Interviewer: The target is soluble inorganic pyrophosphatase 3 from Pentapetalae.

Target sequence: MSEEAYEETQESSQSPRPVPKLNERILSTLSRRSVAAHPWHDLEIGPEAPLVFNVVVEITKGSKVKYELDKKTGLIKVDRILYSSVVYPHNYGFIPRTLCEDNDPLDVLVLMQEPVLPGCFLRARAIGLMPMIDQGEKDDKIIAVCADDPEYKHFTDIKQLAPHRLQEIRRFFEDYKKNENKKVAVNDFLPSESAHEAIQYSMDLYAEYILHTLRR

Starting minibinder sequence: MKFIEKMKNLKKALKNPEKKKEVKKEIKGMFTKEGREKLLEEIIKEGEPSDEEKKEIVSLSREIAKEVGSDYQFRFILIVYEAFKKKNN

Modelled complex:
């Protein structure tokens, strides 16, 4: 909803050729913006957060490439290639306008039928929280479903998923760094209410951080 | 800050079921292009908020957003940020 609508200005045949109307992207370049909108800061979270919210996808379901947001440019960059036997089990990304204690946006795993490309955004509904310690630091993940996927849009809590689905997610995160000799501990999954609280907390941290940058 | 007093009054009015509908409409009007420009000018005239005032703005924006929609939390935050951010030239 942050982009200006494009207007069609071309009518053919006998008319003089109209001047194309400048759009927000061209005007942004003229105003000294070198790249498109920053997906962490410029995309609104959505009016129904923390229950339903936008997610920017970083890593496609089935990918062994670990993509991540480049905080300076807003582009999605390649961080590294995972070993060939380990792939992301679901689309994975972050929630815009959130901040965690590790200074990153809040991460989310999105269950849905299809892989989607890095850099896309989608509407997700939180169904649970996966508490996680990654190399001694808290690194909790939101578990969500795509709100617009007819096979998944009815889920509201992780209790509604078959337990093996949750075990597959747990095993991926416990194991995906083993060949890098890094330790990850995954605790018991928490229900949707805990996810809502975690999301709201991260929204509040982001809001606080933005205003505190005014000191300089 | 008058802006903080405005937010306090909006929060209070949102808790009154008889006033809630009109207050939501007022808040939407504050963040139209014209409304936002007016509000931005008023905030600039008041000067940069203190650390305590920033904490108040954060708390009030969250409470207002519970009633009117989550995007408003950031709309209240970002208009203050825009008013006082450093000019980068």
């Amino acid at each position: 909803m942050s982009e200006e609508a494009y207007e069609e200005t071309q009518e053919s045949s006998q008319s003089p050729r109209p001047v194309p109307k400048l759009n927000e992207r061209i005007l942004s370049t003229l105003s000294r913006r070198s790249v498109a909108a920053h997906p962490w800061h410029d995309l609104e979270i959505g009016p129904e957060a923390p229950l339903v919210f936008n997610v920017v996808v970083e890593i496609t379901k089935g990918s062994k490439v670990k993509y991540e947001l480049d905080k300076k440019t807003g582009l999605i960059k390649v961080d590294r290639i995972l070993y060939s036997s380990v792939v992301y089990p679901h689309n994975y990304g972050f929630i815009p306008r959130t901040l965690c204690e590790d200074n990153d946006p809040l991460d989310v795993l999105v269950l849905m039928q299809e892989p989607v490309l890095p850099g896309c955004f989608l509407r997700a509904r939180a169904i649970g929280l996966m508490p996680m310690i990654d190399q001694g630091e808290k690194d909790d993940k939101i578990i969500a479903v795509c709100a617009d996927d007819p096979e998944y849009k009815h889920f509201t809590d992780i209790k509604q998923l078959a337990p093996h689905r949750l075990q597959e997610i747990r095993r991926f995160f416990e194991d995906y760094k083993k060949n890098e000799n890094k330790k990850v501990a995954v605790n018991d999954f928490l229900p949707s209410e805990s996810a809502h609280e975690a999301i709201q907390y991260s929204m509040d941290l982001y809001a606080e951080y933005i205003l505190h940058t005014l000191r300089r | 800050m008058k802006f903080i007093e405005k937010m306090k009054n909006l929060k209070k009015a949102l808790k009154n079921p008889e006033k809630k509908k009109e207050v939501k409409k007022e808040i939407k009007g504050m963040f139209t292009k014209e409304g936002r420009e007016k509000l931005l000018e008023e905030i600039i005239k008041e000067g940069e908020p203190s650390d305590e005032e920033k904490k108040e703005i954060v708390s009030l924006s969250r409470e207002i957003a519970k009633e009117v929609g989550s995007d408003y939390q950031f709309r209240f935050i970002l208009i203050v940020y825009e008013a006082f951010k450093k000019k980068n030239n």

Designer: All structures and binding effects discussed here are computed predictions, not measurements.

Interviewer: The first variant combines S70K, Q73K, F74L and F84Y in the binder. What do the original residues touch?

Designer: On the target, Ser70 hydrogen-bonds to the backbone of Pro47 and Ala49, and Gln73 to Gln200 and Asp204. Phe74 nestles among Ile45, Arg97, Met203 and Tyr206, while Phe84 meets Leu214. Predicted binding is far weaker, with no reliable placement of the binder. Shrinking Phe74 could leave a gap, but no single replacement can be blamed.

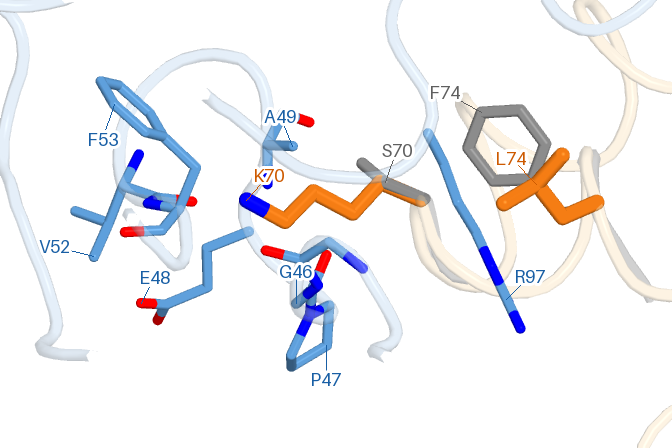
F74L and S70K laid onto the earlier pose near target Ile45, Pro47, Ala49 and Arg97, with old side chains gray, new ones orange and target residues blue. Dashes in these pictures mark polar contacts in a single prediction; a bond that most other predictions lack is treated as absent in the text.

Interviewer: What about D71S on the starting design?

Designer: Asp71 sits near the target's like-charged Glu44 and hydrogen-bonds to the backbone of Ile45 and Gly46. The predicted effect is strongly negative. Ser71 merely touches Pro47, and the binder's Phe74 loses target Met203. Aspartate's hold on that loop apparently outweighs any repulsion.

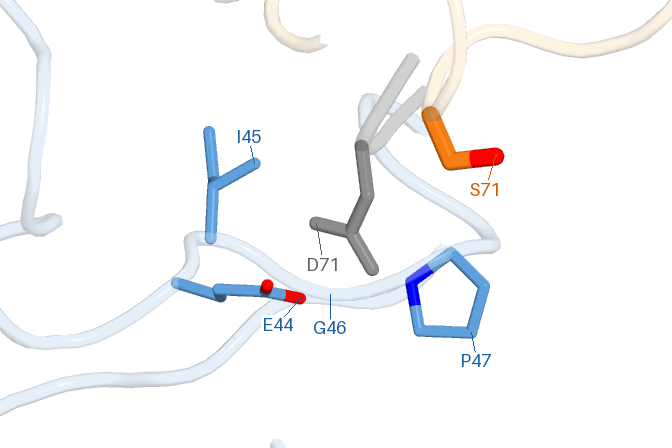
D71S beside target Glu44, Ile45, Gly46 and Pro47.

Interviewer: And Y81T?

Designer: Tyr81, in binder helix 5, lies against target Ile210 and Leu214. The variant comes out far behind in the prediction. Thr81 reaches both, plus Leu211, but the binder's Phe84 loses Leu214 and Asp71 loses its bond to Ile45. A broad ring probably seats this helix better than a short branched side chain.

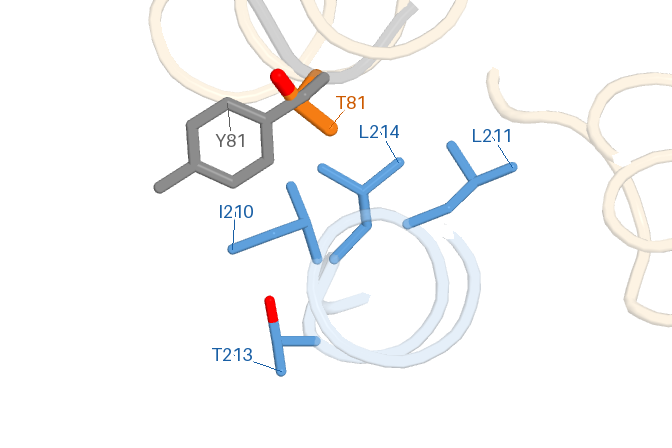
Y81T with target Ile210, Leu211 and Leu214.

Interviewer: What happens with L78F?

Designer: Leu78, in the same helix, only grazes target Arg97 and Ile210. The replacement is predicted to boost binding, giving a new running best. Phe78 rests against Arg97, Tyr206 and Ile210, and binder Ser70 gains a hydrogen bond to the target's Gly46 backbone. The larger ring likely fills space that leucine leaves open.

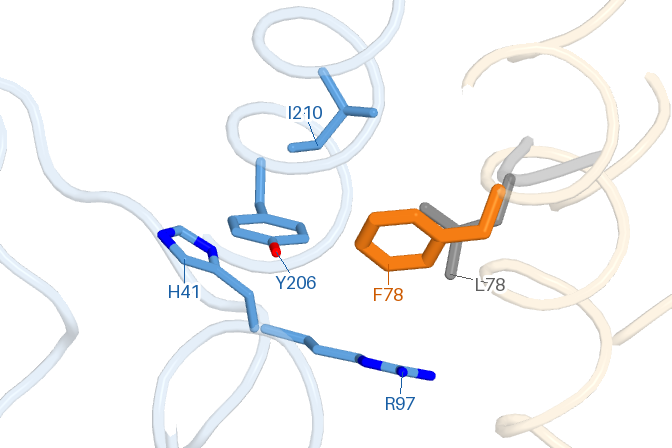
L78F among target His41, Arg97, Tyr206 and Ile210.

Interviewer: With Phe78 in place, how do F74E, I77E, F84A and K85E fare together?

Designer: Phe74 occupies its pocket by target Met203, Ile77 covers Ala207, Ile210 and Leu211, Phe84 contacts Leu214, and Lys85 skims it. This variant is predicted to bind far worse, and no trustworthy complex emerges. Burying carboxylates against a largely nonpolar surface is a plausible cause, though the replacements are not separated.

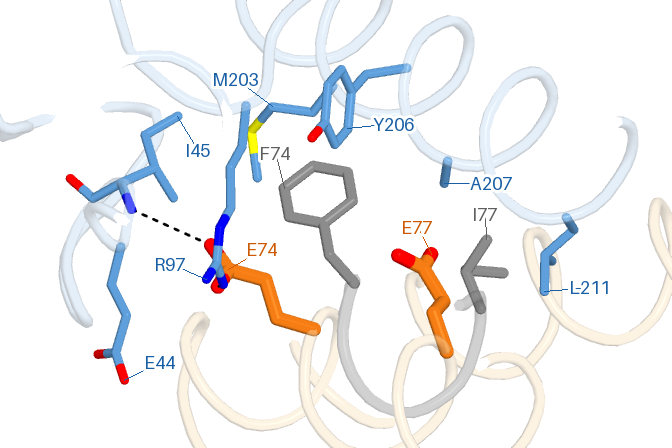
F74E and I77E facing target Ile45, Arg97, Met203, Ala207 and Leu211.

Interviewer: Next come E46D, E48L, K54I and Q73M. Where do they sit?

Designer: Binder Glu46 has no lasting target contact, and Glu48, in a loop, brushes target Leu214. Lys54 lies against Leu211, His212 and Leu214, while Gln73 hydrogen-bonds to Gln200 and Asp204. The predicted effect is positive, so this becomes the running best.

Interviewer: What changes at the interface?

Designer: Leu48 settles onto Leu214, Ile54 meets Leu211, His212 and Arg215, and Met73 lies along Met203 and Asp204. Asp46 stays out of contact. The binder's Pro49 backbone and Asp51 also engage target Arg215, though Ser70 loses its Gly46 bond. Added nonpolar coverage probably helps, but the credit belongs to the group.

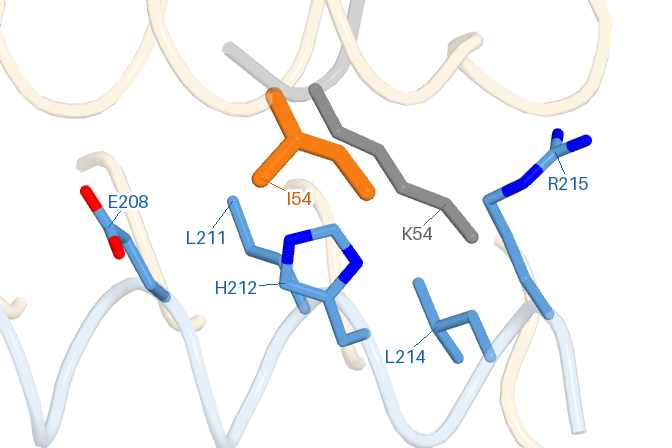
K54I near target Leu211, His212, Leu214 and Arg215.

Interviewer: How does Y81W compare with that design?

Designer: Tyr81 still covers target Ile210 and Leu214. Predicted binding is about the same, so tyrosine stays. Trp81 keeps those partners and adds a hydrogen bond to Thr213 without evident benefit. Given the threonine result, a large aromatic face seems to be what matters.

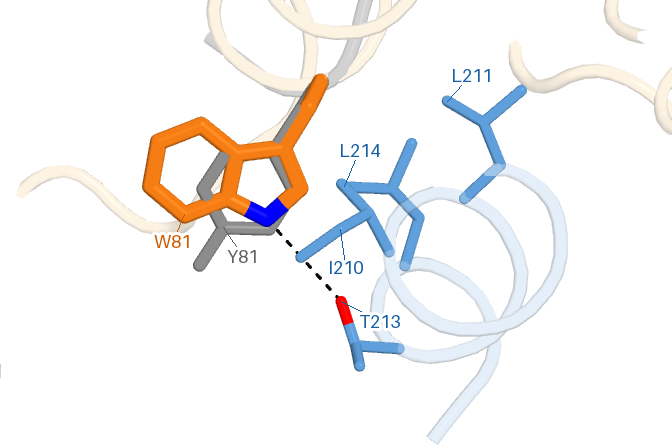
Y81W beside target Ile210, Thr213 and Leu214.

Interviewer: What does G69L do?

Designer: Gly69, in a binder loop, only just reaches target Pro47. The predicted effect is neutral, and glycine is retained. Leu69 does lean on Pro47, but that contact may be too peripheral to matter.

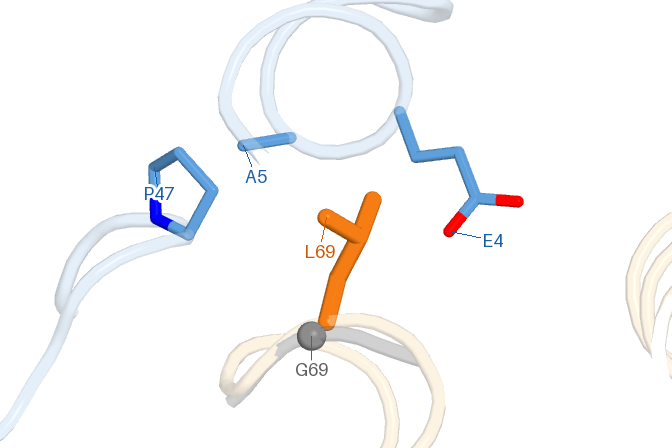
G69L near target Glu4, Ala5 and Pro47, with the old binder laid onto the new pose.

Interviewer: Take I54L, I57L, R62K and D71S together.

Designer: Ile54 contacts target Leu211, His212 and Arg215, and Ile57 touches Leu211. Arg62 forms a salt bridge with Asp204, and Asp71 grips the Ile45 and Gly46 backbone. The set is predicted to diminish binding. Leu57 and Lys62 preserve those interactions, but Leu54 keeps only Arg215, and Ser71 bonds only to Gly46. Binder Leu48 and Pro49 lose their contacts too. D71S is a suspect, given its predicted cost alone, though the others may contribute.

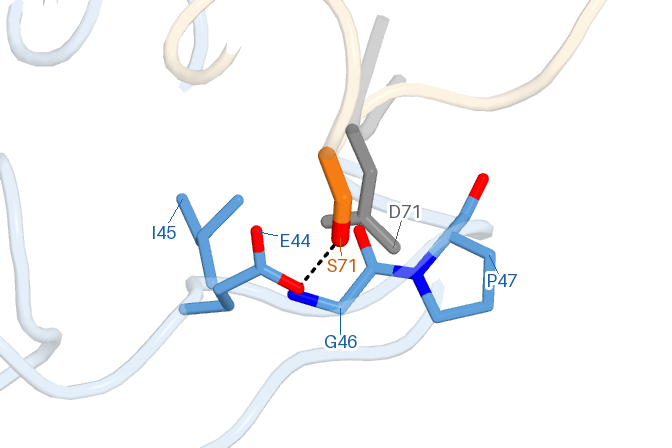
D71S against the target loop from Glu44 to Pro47.

Interviewer: And N89T, at the binder's C-terminus?

Designer: Asn89 makes only glancing contact with target Arg32. The variant comes out level in the prediction and is not kept. Thr89 has no persistent partner, suggesting that this tip contributes little.

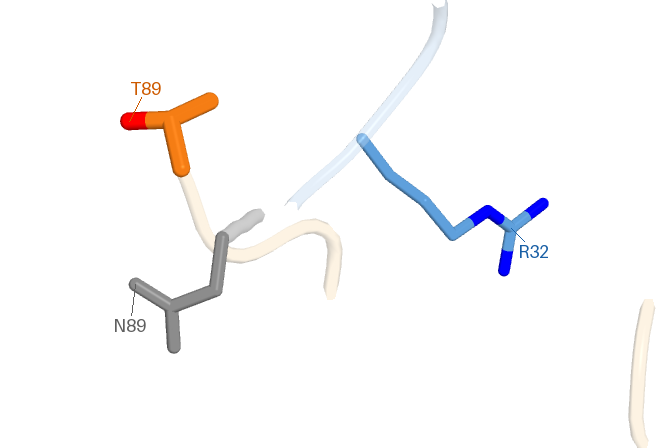
N89T near target Arg32.

Interviewer: What about P49E?

Designer: The backbone of binder Pro49 hydrogen-bonds to target Arg215. With glutamate there, predicted binding is weaker. Glu49 hardly reaches Arg215 despite their opposite charges, and neighboring Leu48 leaves target Leu214. Proline's rigidity may hold this loop in a shape that presents both contacts.

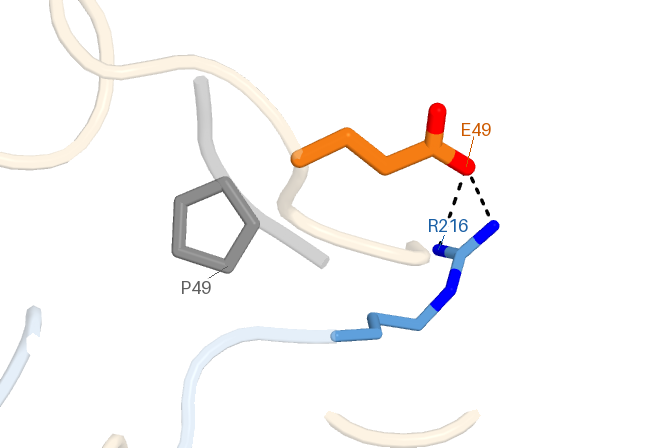
P49E near target Arg216.

Interviewer: Another variant carries A13G, L14A, L40K and S59K.

Designer: None of those binder positions maintains contact with the target. Predicted binding is essentially unchanged, and the running best stands. The new residues also stay clear of the interface, which probably explains the tolerance, although it says little about the binder's own stability.

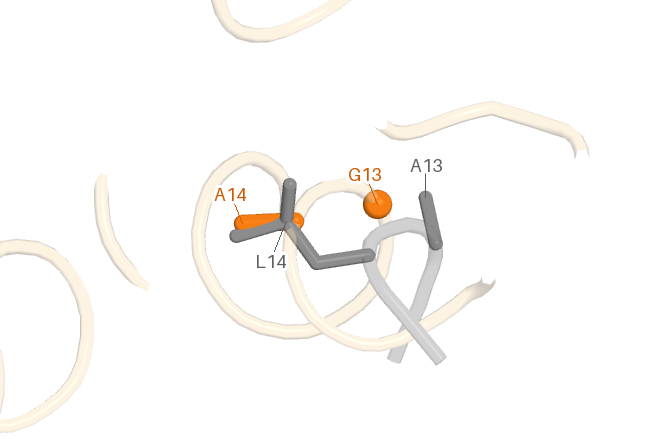
A13G and L14A, with no target residue close enough to be drawn.

Interviewer: How does F84I fare?

Designer: Phe84, late in helix 5, rests on target Leu214. The variant is predicted to bind worse. Ile84 still touches Leu214, and binder Asn88 gains a hydrogen bond to that residue's backbone, but Leu48 loses its hold there. The phenyl ring may help organize the nonpolar cluster around Leu214.

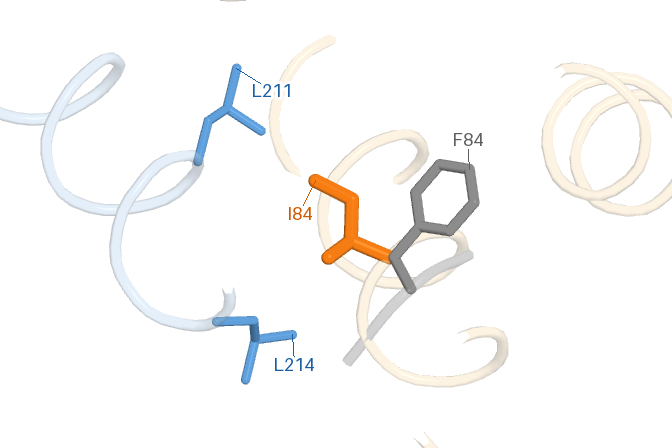
F84I beside target Leu211 and Leu214.

Interviewer: And V58L?

Designer: Val58, in binder helix 4, fits against target Asp204, Ala207 and Glu208. Here the predicted effect is negative. Leu58 contacts Glu208 and Leu211 instead, while binder Asp51 and Ile54 lose target His212, and Leu48 loses Leu214. The longer side chain may nudge the helices apart.

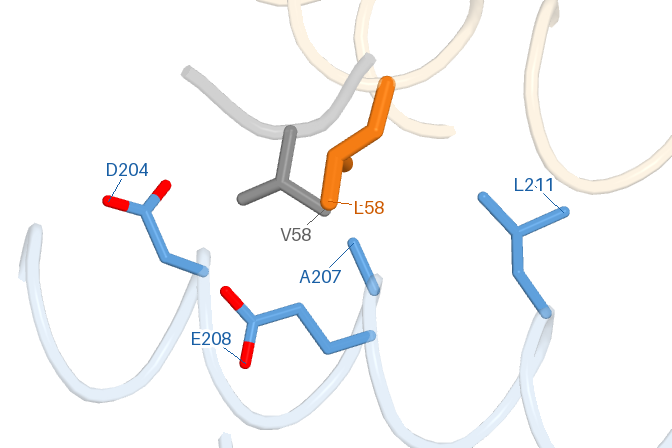
V58L among target Asp204, Ala207, Glu208 and Leu211.

Interviewer: What happens with V58A, F74Y, F78P and N89I?

Designer: Val58 sits by target Ala207, Phe74 and Phe78 both contact Arg97 and Tyr206, and Asn89 grazes Arg32. Predicted binding is much weaker, and the binder finds no dependable position. Proline could disrupt helix 5, and tyrosine's hydroxyl could crowd the pocket, but neither explanation is tested alone.

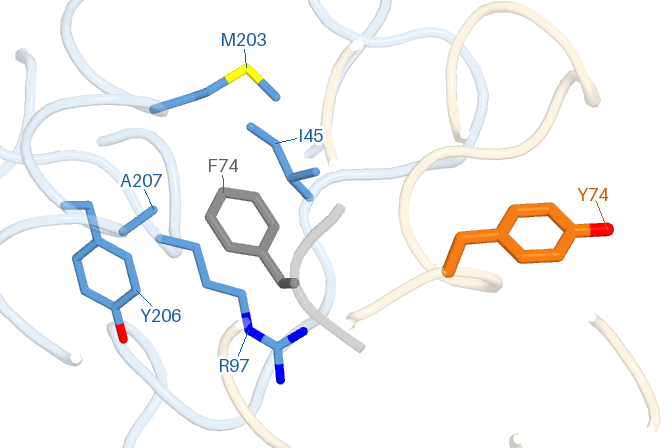
F74Y laid onto the earlier pose, among target Ile45, Arg97, Met203 and Tyr206.

Interviewer: Consider D51E, R62K, D71S and F84Y.

Designer: Asp51 pairs with target Arg215 and touches His212, Arg62 pairs with Asp204, Asp71 holds the Ile45 and Gly46 backbone, and Phe84 meets Leu214. The combination comes out far behind in the prediction. Lys62 keeps its salt bridge and Tyr84 adds a hydrogen bond to Arg215, but Glu51 loses its bridge and Ser71 lacks the Ile45 bond. Binder Leu48 and Ile57 also lose contact. Loosening at both ends of the interface probably explains the drop.

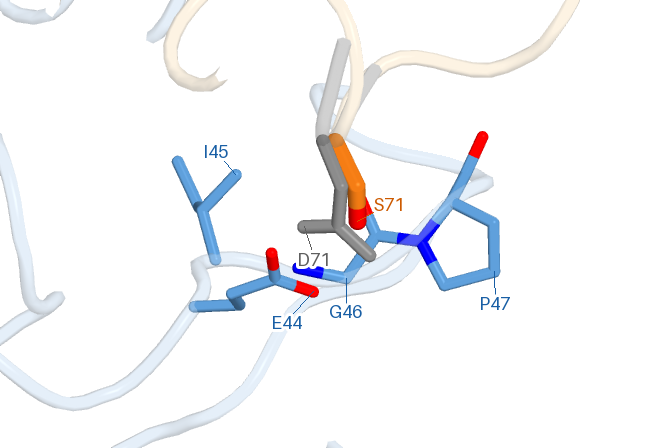
D71S next to target Glu44, Ile45, Gly46 and Pro47.

Interviewer: What does R62K do by itself?

Designer: Arg62 touches target Gln200 alongside its salt bridge to Asp204. The replacement is predicted to bind about equally well, so arginine remains. Lys62 keeps both partners, suggesting that either positive side chain serves. It is therefore an unlikely main cause of the losses in the combinations containing it.

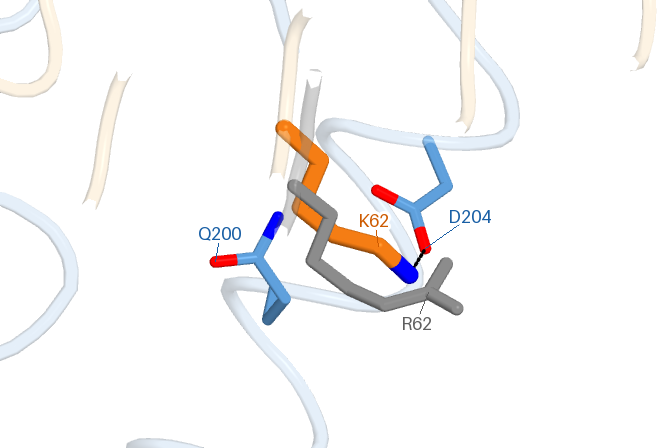
R62K facing target Gln200 and Asp204.

Interviewer: And G69Y?

Designer: Gly69 again starts with only faint contact to target Pro47. The predicted effect is negligible, and the running best is unchanged. Tyr69 lies against Pro47 as leucine does, so this edge appears to accept bulk without rewarding it.

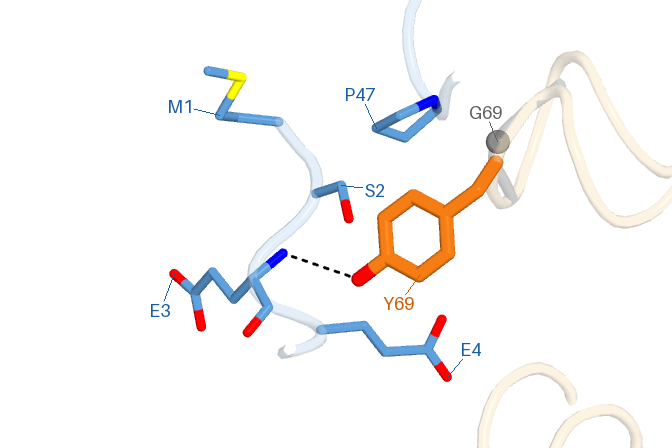
G69Y near target Pro47 and the N-terminal residues Met1 to Glu4.

Interviewer: Which design is best overall?

Designer: The one carrying L78F together with E46D, E48L, K54I and Q73M. It is predicted to bind far better than the starting design, with a confidently modelled interface.

Final sequence: MKFIEKMKNLKKALKNPEKKKEVKKEIKGMFTKEGREKLLEEIIKDGLPSDEEIKEIVSLSREIAKEVGSDYMFRFIFIVYEAFKKKNN

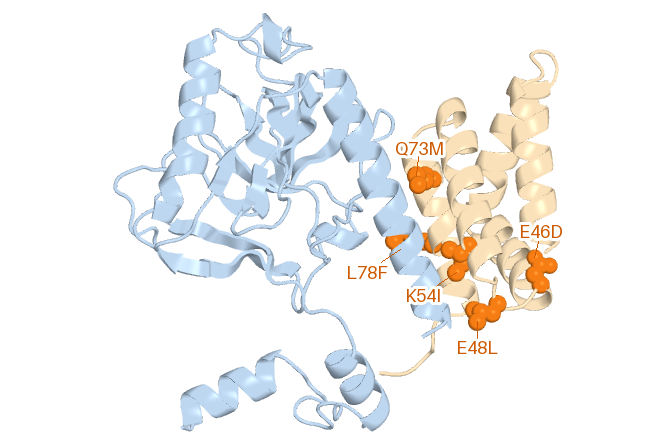
The final complex, with the target pale blue, the binder pale orange and side chains that differ from the start as orange spheres.

Interviewer: So what does this target want from a binder?

Designer: The predictions favor nonpolar coverage of the target helix running from Met203 to Leu214. Binder Phe74 and Phe78 flank target Arg97 and Tyr206, with Met73 and Ile77 alongside. Position 81 suits a large aromatic, either tyrosine or tryptophan, and position 84 prefers phenylalanine to isoleucine. Compact valine fits at 58, while Ile54, Ile57 and Val80 cover target Leu211. Binder Leu48 on target Leu214 is worth watching, since every modelled complex that loses this contact has weaker predicted binding.

Around that core, the predictions favor polar anchors: Asp71 on the target's Ile45 and Gly46 backbone, arginine or lysine at 62 opposite Asp204, and Pro49 and Asp51 at Arg215. Binder Ser70 and Arg75 also engage the target's Glu44 to Ala49 loop. Support varies, since positions such as 51, 54, 73, 74 and 77 change only in groups, and 75 and 80 never change.

Interviewer: And what should be avoided?

Designer: The predictions disfavor serine at 71, threonine at 81, leucine at 58 and glutamate at 49. Combinations that put charge or proline into the nonpolar face of helix 5 also fare poorly. Extra contacts at the rim, as at position 69, bring no predicted gain, so the predictions favor filling gaps in the core while preserving the anchors around it.